# Side-chain swaps in a minibinder against a rhodanese-like protein

The target was a rhodanese-like domain-containing protein from Flavobacteriaceae.

Target sequence: MRISSNYANITFSGICWIPQLSFVMIADGLDKKIANGAIILDVRTTGEYATGHINGSINIPLGAIRERYNELYSKKTYITNCSHGLRSVKVEDLLKELGFKNIYNGGAWTDLEKIINEQKK

Starting binder sequence: QLEEFFRHAGEYEPLNEAADALADAYVGIVRNDPSLSEADKQRRYEAARRFMNEREENQVEMRRRLVELLRRGGYPEAAEEAERFLRERQQQ

Structure prediction before any mutation:
Amino acid sequence: MRISSNYANITFSGICWIPQLSFVMIADGLDKKIANGAIILDVRTTGEYATGHINGSINIPLGAIRERYNELYSKKTYITNCSHGLRSVKVEDLLKELGFKNIYNGGAWTDLEKIINEQKK
Amino acid sequence: QLEEFFRHAGEYEPLNEAADALADAYVGIVRNDPSLSEADKQRRYEAARRFMNEREENQVEMRRRLVELLRRGGYPEAAEEAERFLRERQQQ
Repeated sequence: MRISSNYANITFSGICWIPQLSFVMIADGLDKKIANGAIILDVRTTGEYATGHINGSINIPLGAIRERYNELYSKKTYITNCSHGLRSVKVEDLLKELGFKNIYNGGAWTDLEKIINEQKK
Repeated sequence: QLEEFFRHAGEYEPLNEAADALADAYVGIVRNDPSLSEADKQRRYEAARRFMNEREENQVEMRRRLVELLRRGGYPEAAEEAERFLRERQQQ
């Protein structure tokens, strides 16, 4: 029964529309969200995170989110990432279900890192 | 004793993490496969998403069934501590 709040309000009319689109697309304006202090939440395993990650990101593996979301502040903005977008979109769904409102799928961390590095130029 | 029990229960966490990482890698393979139409890719993404939902739901169910196992096995104090441990990690 838990769908994003926007689509829960329009539930039946949007049957074919939203899970597929949310799954494959990263959020618009990630560069602006990062510039405004969004926290990057890497949801890969700790071993994956140790091999390379976005500087300044925090790591909570997907399997630990239900146990560790209390480490996050629901009013702050988080951008999730992983290797290819599957884990990051699932964590976006879980945190929204848990009451977080400012959670955005950032997709593959290497793509997100390119966005960050272009800002530094 | 309870710490040892949670150490054994935690052995399933690496398997869940590996499954999550492999499903994510599968999405990467599908995304980069030039032989697949966009419709074919979408069907595979939906299958991966169903897997992820089922895997995450299984994790919740396995934890609940572990507490139940302790209780029915005659270890109600351990079951209560396991429930508190899981609940406390979810609170701030």

Every complex described here was a computed model, and effects on binding were read from scores of those models rather than measured.

## 1. E17->L + D20->N + A21->Q + Y45->R

On binder helix 2, E17 rested against target T45, D20 lay against target L62 and R87, and A21 grazed target E48 and R87. Y45, on helix 3, met target F23.

Predicted affinity decreased sharply, and the starting sequence remained the working design. The variant could not be placed on the target with confidence. Removing two acids and adding an arginine may have suited the surface around target R87 poorly, but no single swap could be blamed.

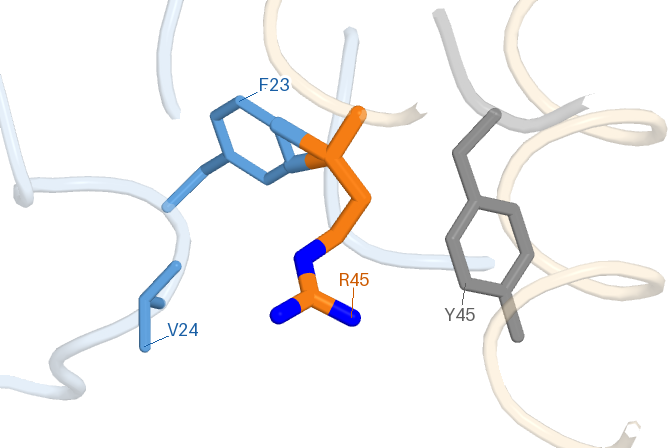
The Y45->R swap near target F23 and V24, with the old side chain in gray, the new one in orange and target residues in blue. Dashes in these pictures mark polar contacts in a single prediction; the text goes by what most predictions agree on, which may be fewer bonds.

## 2. A21->V + R55->P

Binder A21 made only glancing contact with target E48 and R87, as did the binder's loop residue R55 with target L62 and G63.

This variant was far superior by the score and became the working design. V21 lightly brushed target T45, E48 and R87, while P55 had no lasting partner. The binder shifted, bringing its R49 against target L86, parting its M52 from target L62 and breaking the salt bridge between its E56 and target R66. Valine may have filled space better, or proline may have stiffened the loop, but the contacts did not explain so large a gain.

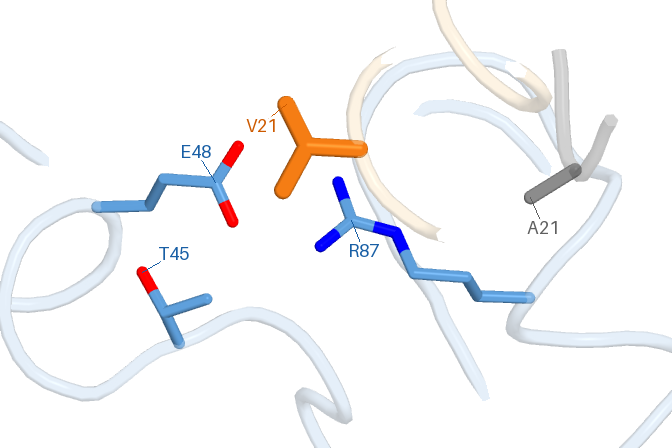
A21->V with target T45, E48 and R87, the old binder superimposed on the new pose.

## 3. R31->K + F85->L

R31, on binder helix 2, formed a salt bridge with target D111. F85, on helix 5, had no regular contact with the target.

Predicted affinity was essentially unchanged, and neither swap was kept. In a shifted pose, K31 lay against target F23 instead of pairing with D111. The bridge therefore seemed dispensable, perhaps because lysine's methylene chain could compensate against the aromatic ring.

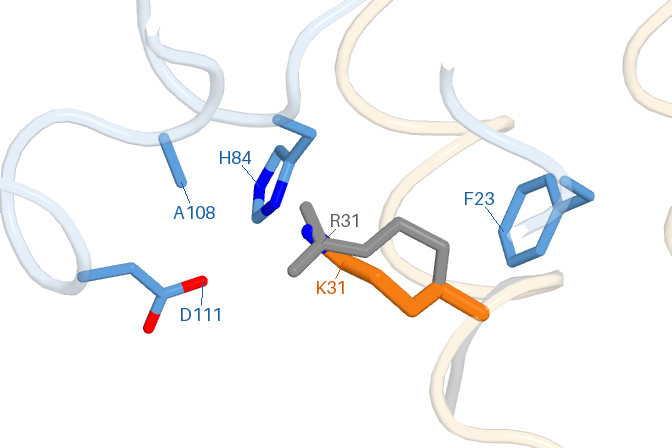
R31->K with target F23, H84, A108 and D111, the old binder overlaid on the new pose.

## 4. N53->Q + E81->K

Binder N53, on helix 3, just reached target K90, whereas E81, on helix 5, lay outside the interface.

The pair proved inferior by the score and was dropped. The pose moved, with Q53 skimming target K90 and D93 and K81 finding no partner. The longer amide may have fitted less well, or the charge reversal may have acted indirectly; such light contacts did not settle the matter.

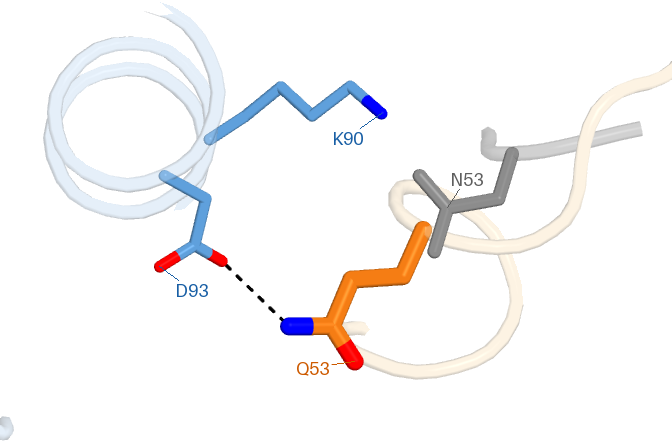
N53->Q beside target K90 and D93.

## 5. R7->E + R31->W + N32->F + Y45->L

Of these four binder residues, only R31 consistently engaged the target in the working design, through its salt bridge to D111.

A large decrease in predicted affinity followed, and the variant was discarded. E7, W31 and F32 held no stable contacts, while L45 met target L21. As the binder moved, its A48 lost target L86 and its R49 lost target L86 and V89. Loosening helix 3 from this nonpolar patch was a plausible cause, although the responsible swap was not isolated.

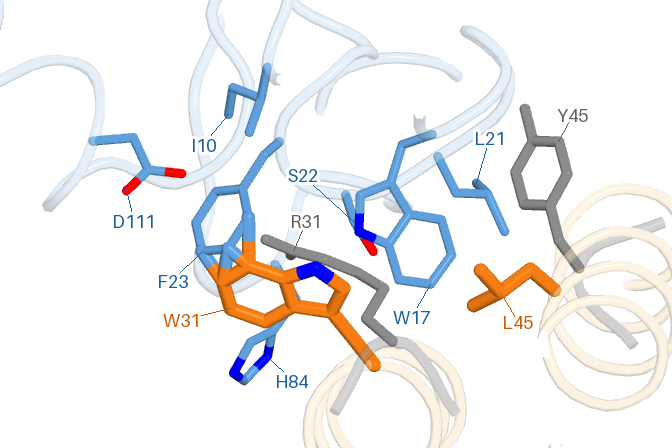
R31->W + Y45->L with target I10, W17, L21, S22, F23, H84 and D111.

## 6. L2->M + E3->V + E38->Q + R49->M

R49, on binder helix 3, stretched across target L86 and V89 and ended in a salt bridge with target D93. Binder L2, E3 and E38 had no persistent target partners.

By the score, the variant was far inferior, so the working design stood. In the altered pose, M49 still covered L86 and V89, Q38 reached target Y7, and M2 and V3 stayed free. Methionine can imitate arginine's nonpolar stem but not its charged tip, which made the missing bridge the likeliest of several possible causes.

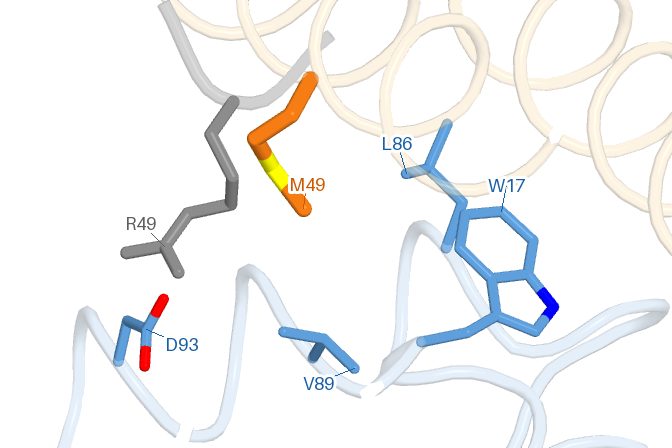
R49->M among target W17, L86, V89 and D93.

## 7. R31->N + R49->N

Both binder arginines paired with target acids, R31 with D111 and R49 with D93. R49 also covered target L86 and V89.

Predicted affinity decreased, and the swaps were not retained. The binder repositioned, with N31 hydrogen-bonding to the backbone of target H84, N49 touching target W17, and binder A48 leaving target L86. The short, neutral amides found new partners, but these apparently did not repay the loss of charge pairing and nonpolar contact.

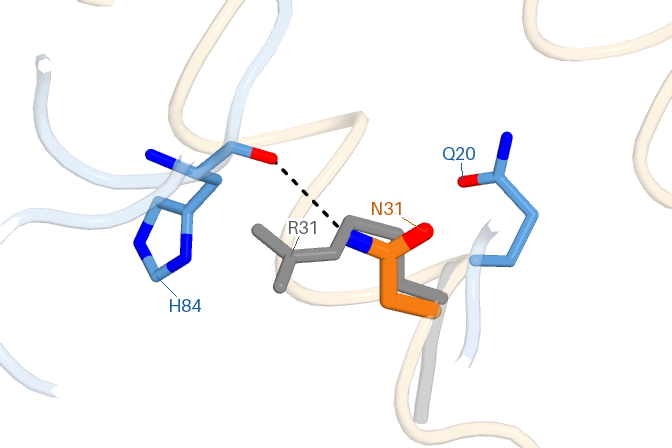
R31->N with target Q20 and H84, the old binder superimposed on the new pose.

## 8. G28->Q + R49->Y

G28, on binder helix 2, lay in faint contact with target H84. Binder R49 spanned target L86 and V89 and paired with D93.

The result was far inferior by the score and was set aside. No reliable binding arrangement emerged. Glutamine may have crowded H84 where glycine had left room, and tyrosine could not supply a positive charge for D93; either or both may have mattered.

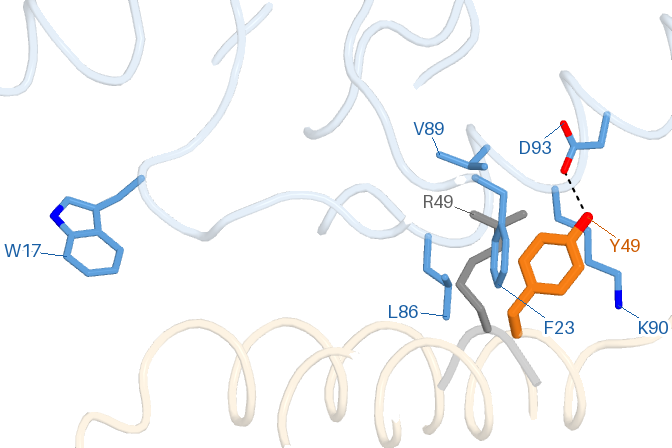
R49->Y with target W17, F23, L86, V89, K90 and D93.

## 9. E3->R + A82->Y

Neither E3, on binder helix 1, nor A82, on helix 5, made sustained contact with the target.

The score stayed about level, leaving the working design in place. R3 and Y82 were likewise unengaged, which probably explained why a reversed charge and a much larger side chain were tolerated.

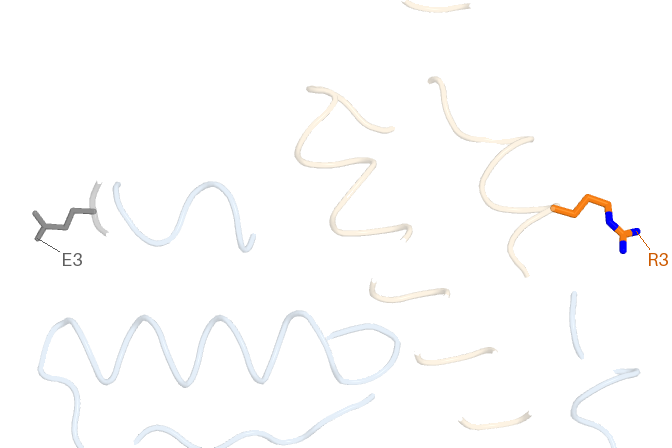
E3->R, with the old binder overlaid on the new pose and no target residue near enough to draw.

## 10. E46->Q + R63->W

E46 sat on binder helix 3 without a regular target partner. R63, on helix 4, had paired with target E67 in the starting design but no longer did so.

Predicted affinity increased, and both swaps entered the working design. The pose changed, yet neither Q46 nor W63 settled against the target, so direct contacts did not account for the gain. An effect on how the helices were arranged was possible.

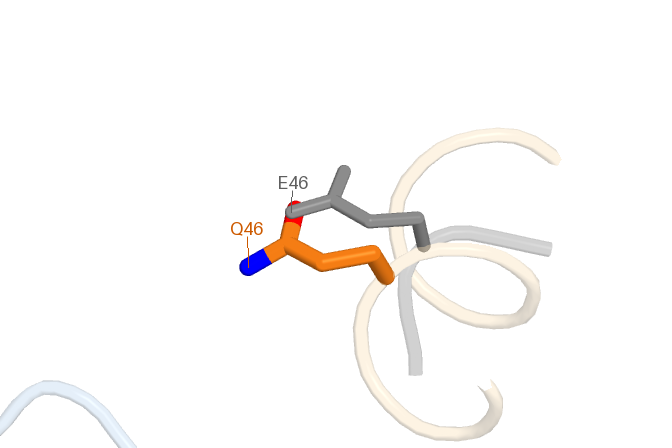
E46->Q, with no target residue close enough to be shown.

## 11. A9->P + Y26->F

Binder A9, on helix 1, and Y26, on helix 2, both lacked stable contacts with the target.

The variant scored about the same as the working design and was not adopted. P9 and F26 stayed off the interface, although binder Y12 lost its contact with target T45. Proline may have disturbed helix 1 locally, at little apparent cost.

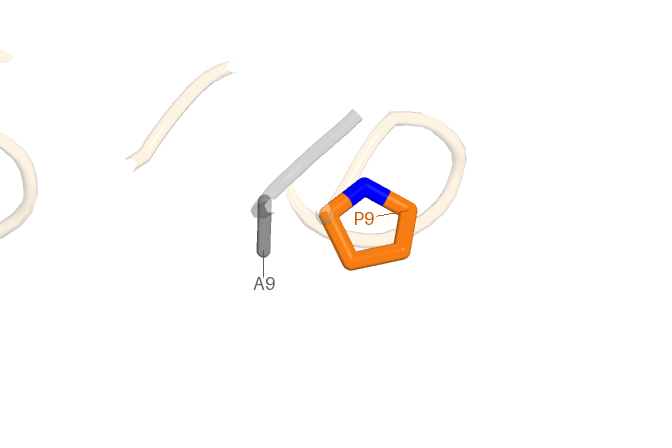
A9->P, with no target residue within drawing range.

## 12. Y26->F + F85->L

These swaps removed a hydroxyl from binder helix 2 and an aromatic ring from helix 5, at positions with no consistent target contact.

Predicted affinity held roughly steady, and the working design was retained. Neither F26 nor L85 gained a partner. Each had already appeared in a neutral variant, suggesting that both positions accepted conservative nonpolar replacements.

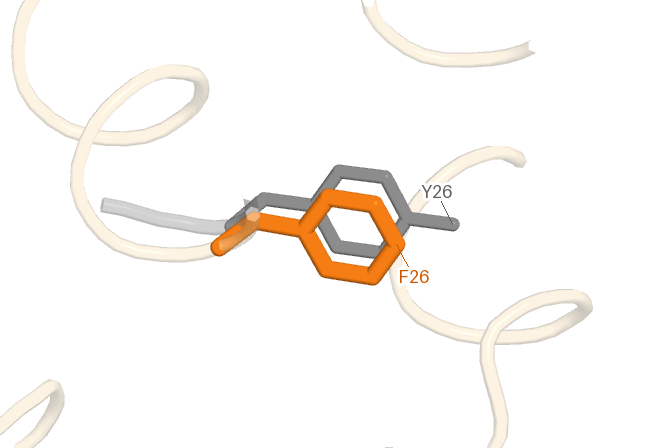
Y26->F, with no target residue near enough to appear.

## 13. E17->H + D20->Q

On binder helix 2, E17 leaned on target T45, and D20 on target L62 and R87.

There was no appreciable change in the score, and the swaps were left behind. H17 touched target G63, Q20 kept only L62, and binder M52 picked up target R87. Neither negative charge appeared essential, perhaps because the new contacts offset those lost.

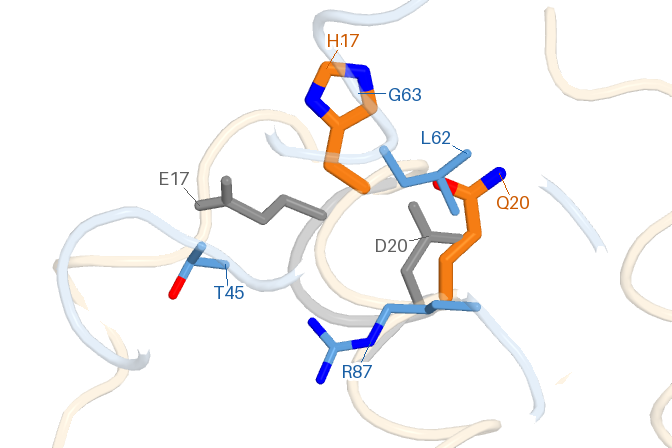
E17->H + D20->Q with target T45, L62, G63 and R87.

## 14. Y12->F + D24->N + V27->I + Q42->N

D24, on binder helix 2, hydrogen-bonded to the backbone of target S83, H84, G85 and L86 and formed a salt bridge with target R87. Binder V27 contacted target F23 and L86, the loop residue Y12 met target T45, and Q42 grazed target S22 and F23.

Predicted affinity decreased steeply, and the variant was rejected. N24 still nestled against H84, L86 and R87, but lost the salt bridge and kept a backbone hydrogen bond only to H84. F12 retained T45, I27 only brushed H84 and L86, and N42 disengaged.

Backbone NH groups at the start of a helix can cradle an anion, and a neutral amide is a poor substitute there. D24->N was thus the leading suspect, though looser packing at binder position 27 may have contributed.

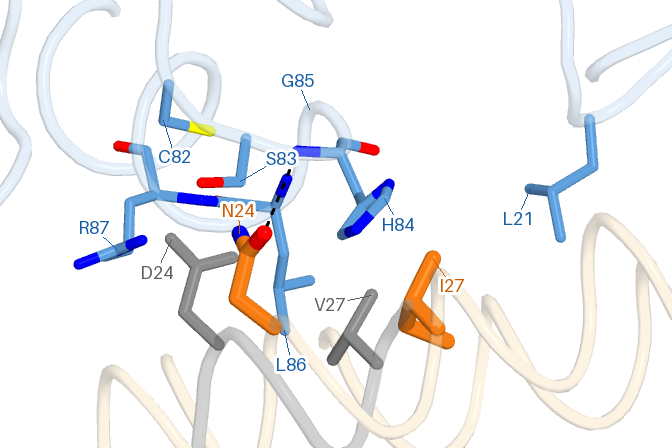
D24->N + V27->I with target L21 and the stretch from C82 to R87.

## 15. Y12->I + A48->L

Binder Y12 lay against target T45, and the small A48, on helix 3, sat against target L86.

This pair was far inferior by the score and went no further. I12 kept T45, and L48 reached target F23 as well as L86, but the binder was displaced. Its E17 traded target T45 for G63, its D20 traded target R87 for K90, its R31 lost a contact with target F23, and its H8 met target T51. Leucine may have acted as a wedge where alanine allowed close approach, although losing the tyrosine ring could also have mattered.

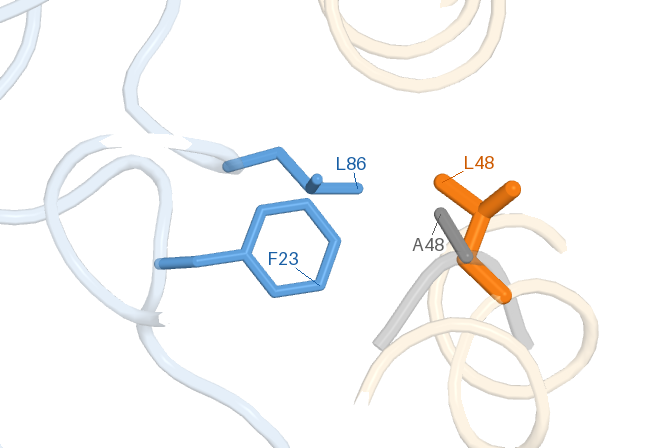
A48->L beside target F23 and L86.

## 16. V21->L + D24->F

Binder V21 touched target E48, while D24 held the target backbone from S83 to L86 and paired with target R87.

Predicted affinity decreased greatly, so the working design was unchanged. Modelling gave no trustworthy placement for the variant. A bulky phenyl ring could replace neither the hydrogen bonds nor the charge of aspartate, which fitted the reading of variant 14, though the leucine's share remained unknown.

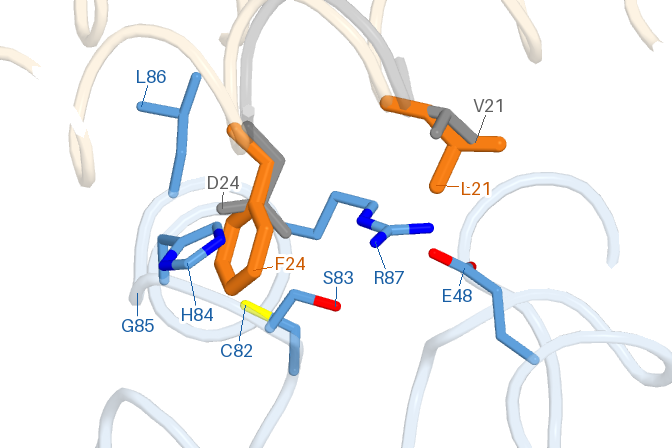
V21->L + D24->F with target E48 and C82 through R87, the variant superimposed on the earlier design's pose.

## 17. D20->E + I29->A + R31->K + M62->R

Binder D20 contacted target L62 and R87, and R31 lay along target F23 while bridging to target D111. I29, on helix 2, and M62, on helix 4, had no enduring target contacts.

The variant was superior by the score, and all four swaps were carried forward. E20 and K31 kept their predecessors' partners, including the salt bridge, while A29 and R62 stayed outside the interface. Keeping the charges at positions 20 and 31 while altering their reach may have eased the fit, but the contacts singled out no swap.

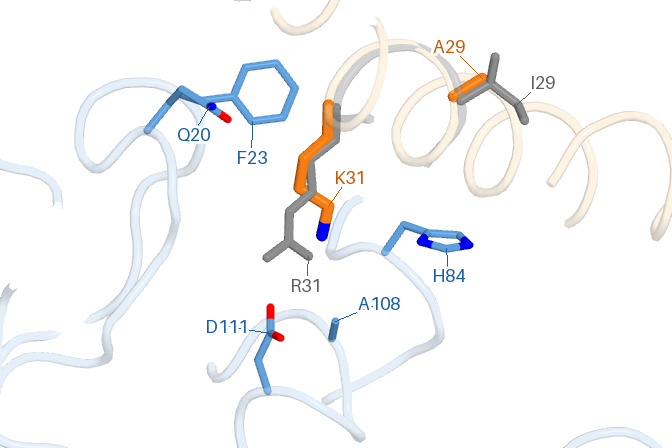
I29->A + R31->K with target Q20, F23, H84, A108 and D111.

## 18. V27->A + A29->V

On binder helix 2, V27 touched both F23 and L86 of the target, whereas A29 had no regular partner.

A decrease in predicted affinity ruled the pair out. A27 kept L86 but lost F23, and V29 remained unengaged. Elsewhere, binder V21 gained target E48 and binder Y45 gained target L86. Alanine was probably too short to span both nonpolar residues; isoleucine had also lost F23 in variant 14, suggesting that shape mattered as well as size.

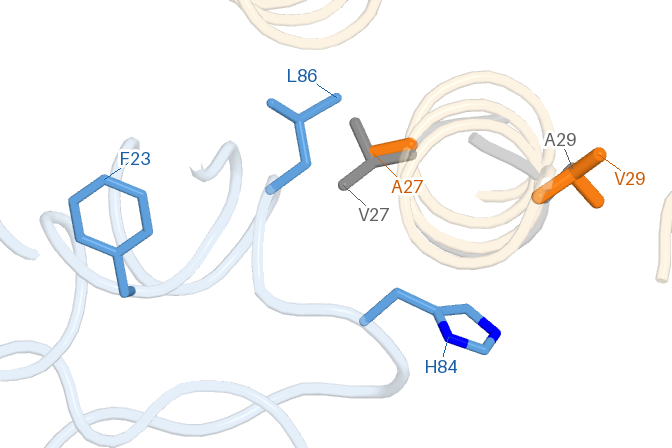
V27->A + A29->V with target F23, H84 and L86.

## The final design and the target's preferences

The best design overall was variant 17, far superior to the start by the score and with a confidently predicted interface. It carried D20->E + A21->V + I29->A + R31->K + E46->Q + R55->P + M62->R + R63->W.

Final binder sequence: QLEEFFRHAGEYEPLNEAAEVLADAYVGAVKNDPSLSEADKQRRYQAARRFMNEPEENQVERWRRLVELLRRGGYPEAAEEAERFLRERQQQ

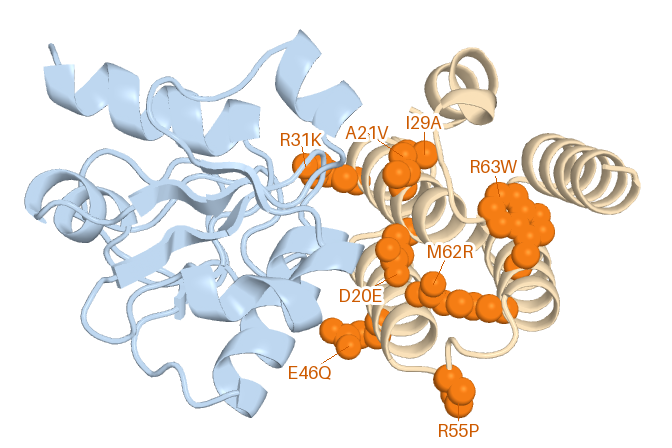
The whole final complex, with the target in pale blue, the binder in pale orange and side chains that differ from the start as orange spheres.

The predictions favored an interface carried by binder helices 2 and 3. At its center, an aspartate at position 24 accepted hydrogen bonds from the target's S83 to L86 backbone and paired with target R87. An arginine at position 49 offered a nonpolar stem to target L86 and V89 and a charge to target D93. Every variant that replaced either residue was inferior, although each carried other swaps too.

Around these anchors, the models favored closely fitted nonpolar groups on target F23 and L86: valine at binder position 27, alanine at 48, tyrosine at 45 and methionine at 52, the last never varied. At the edges, the best design used valine at 21, asparagine at 53 toward target K90, and lysine at 31 toward target F23 and D111, where arginine also served. Binder positions 17 and 20 tolerated some other polar side chains.

The predictions argued against neutralizing or enlarging binder D24, removing the charge of R49, resizing V27, replacing Y45, or adding bulk at G28 and A48. Every improvement also included swaps without lasting target contact, such as the proline at 55, so positions outside the interface were worth varying while the anchors stayed intact.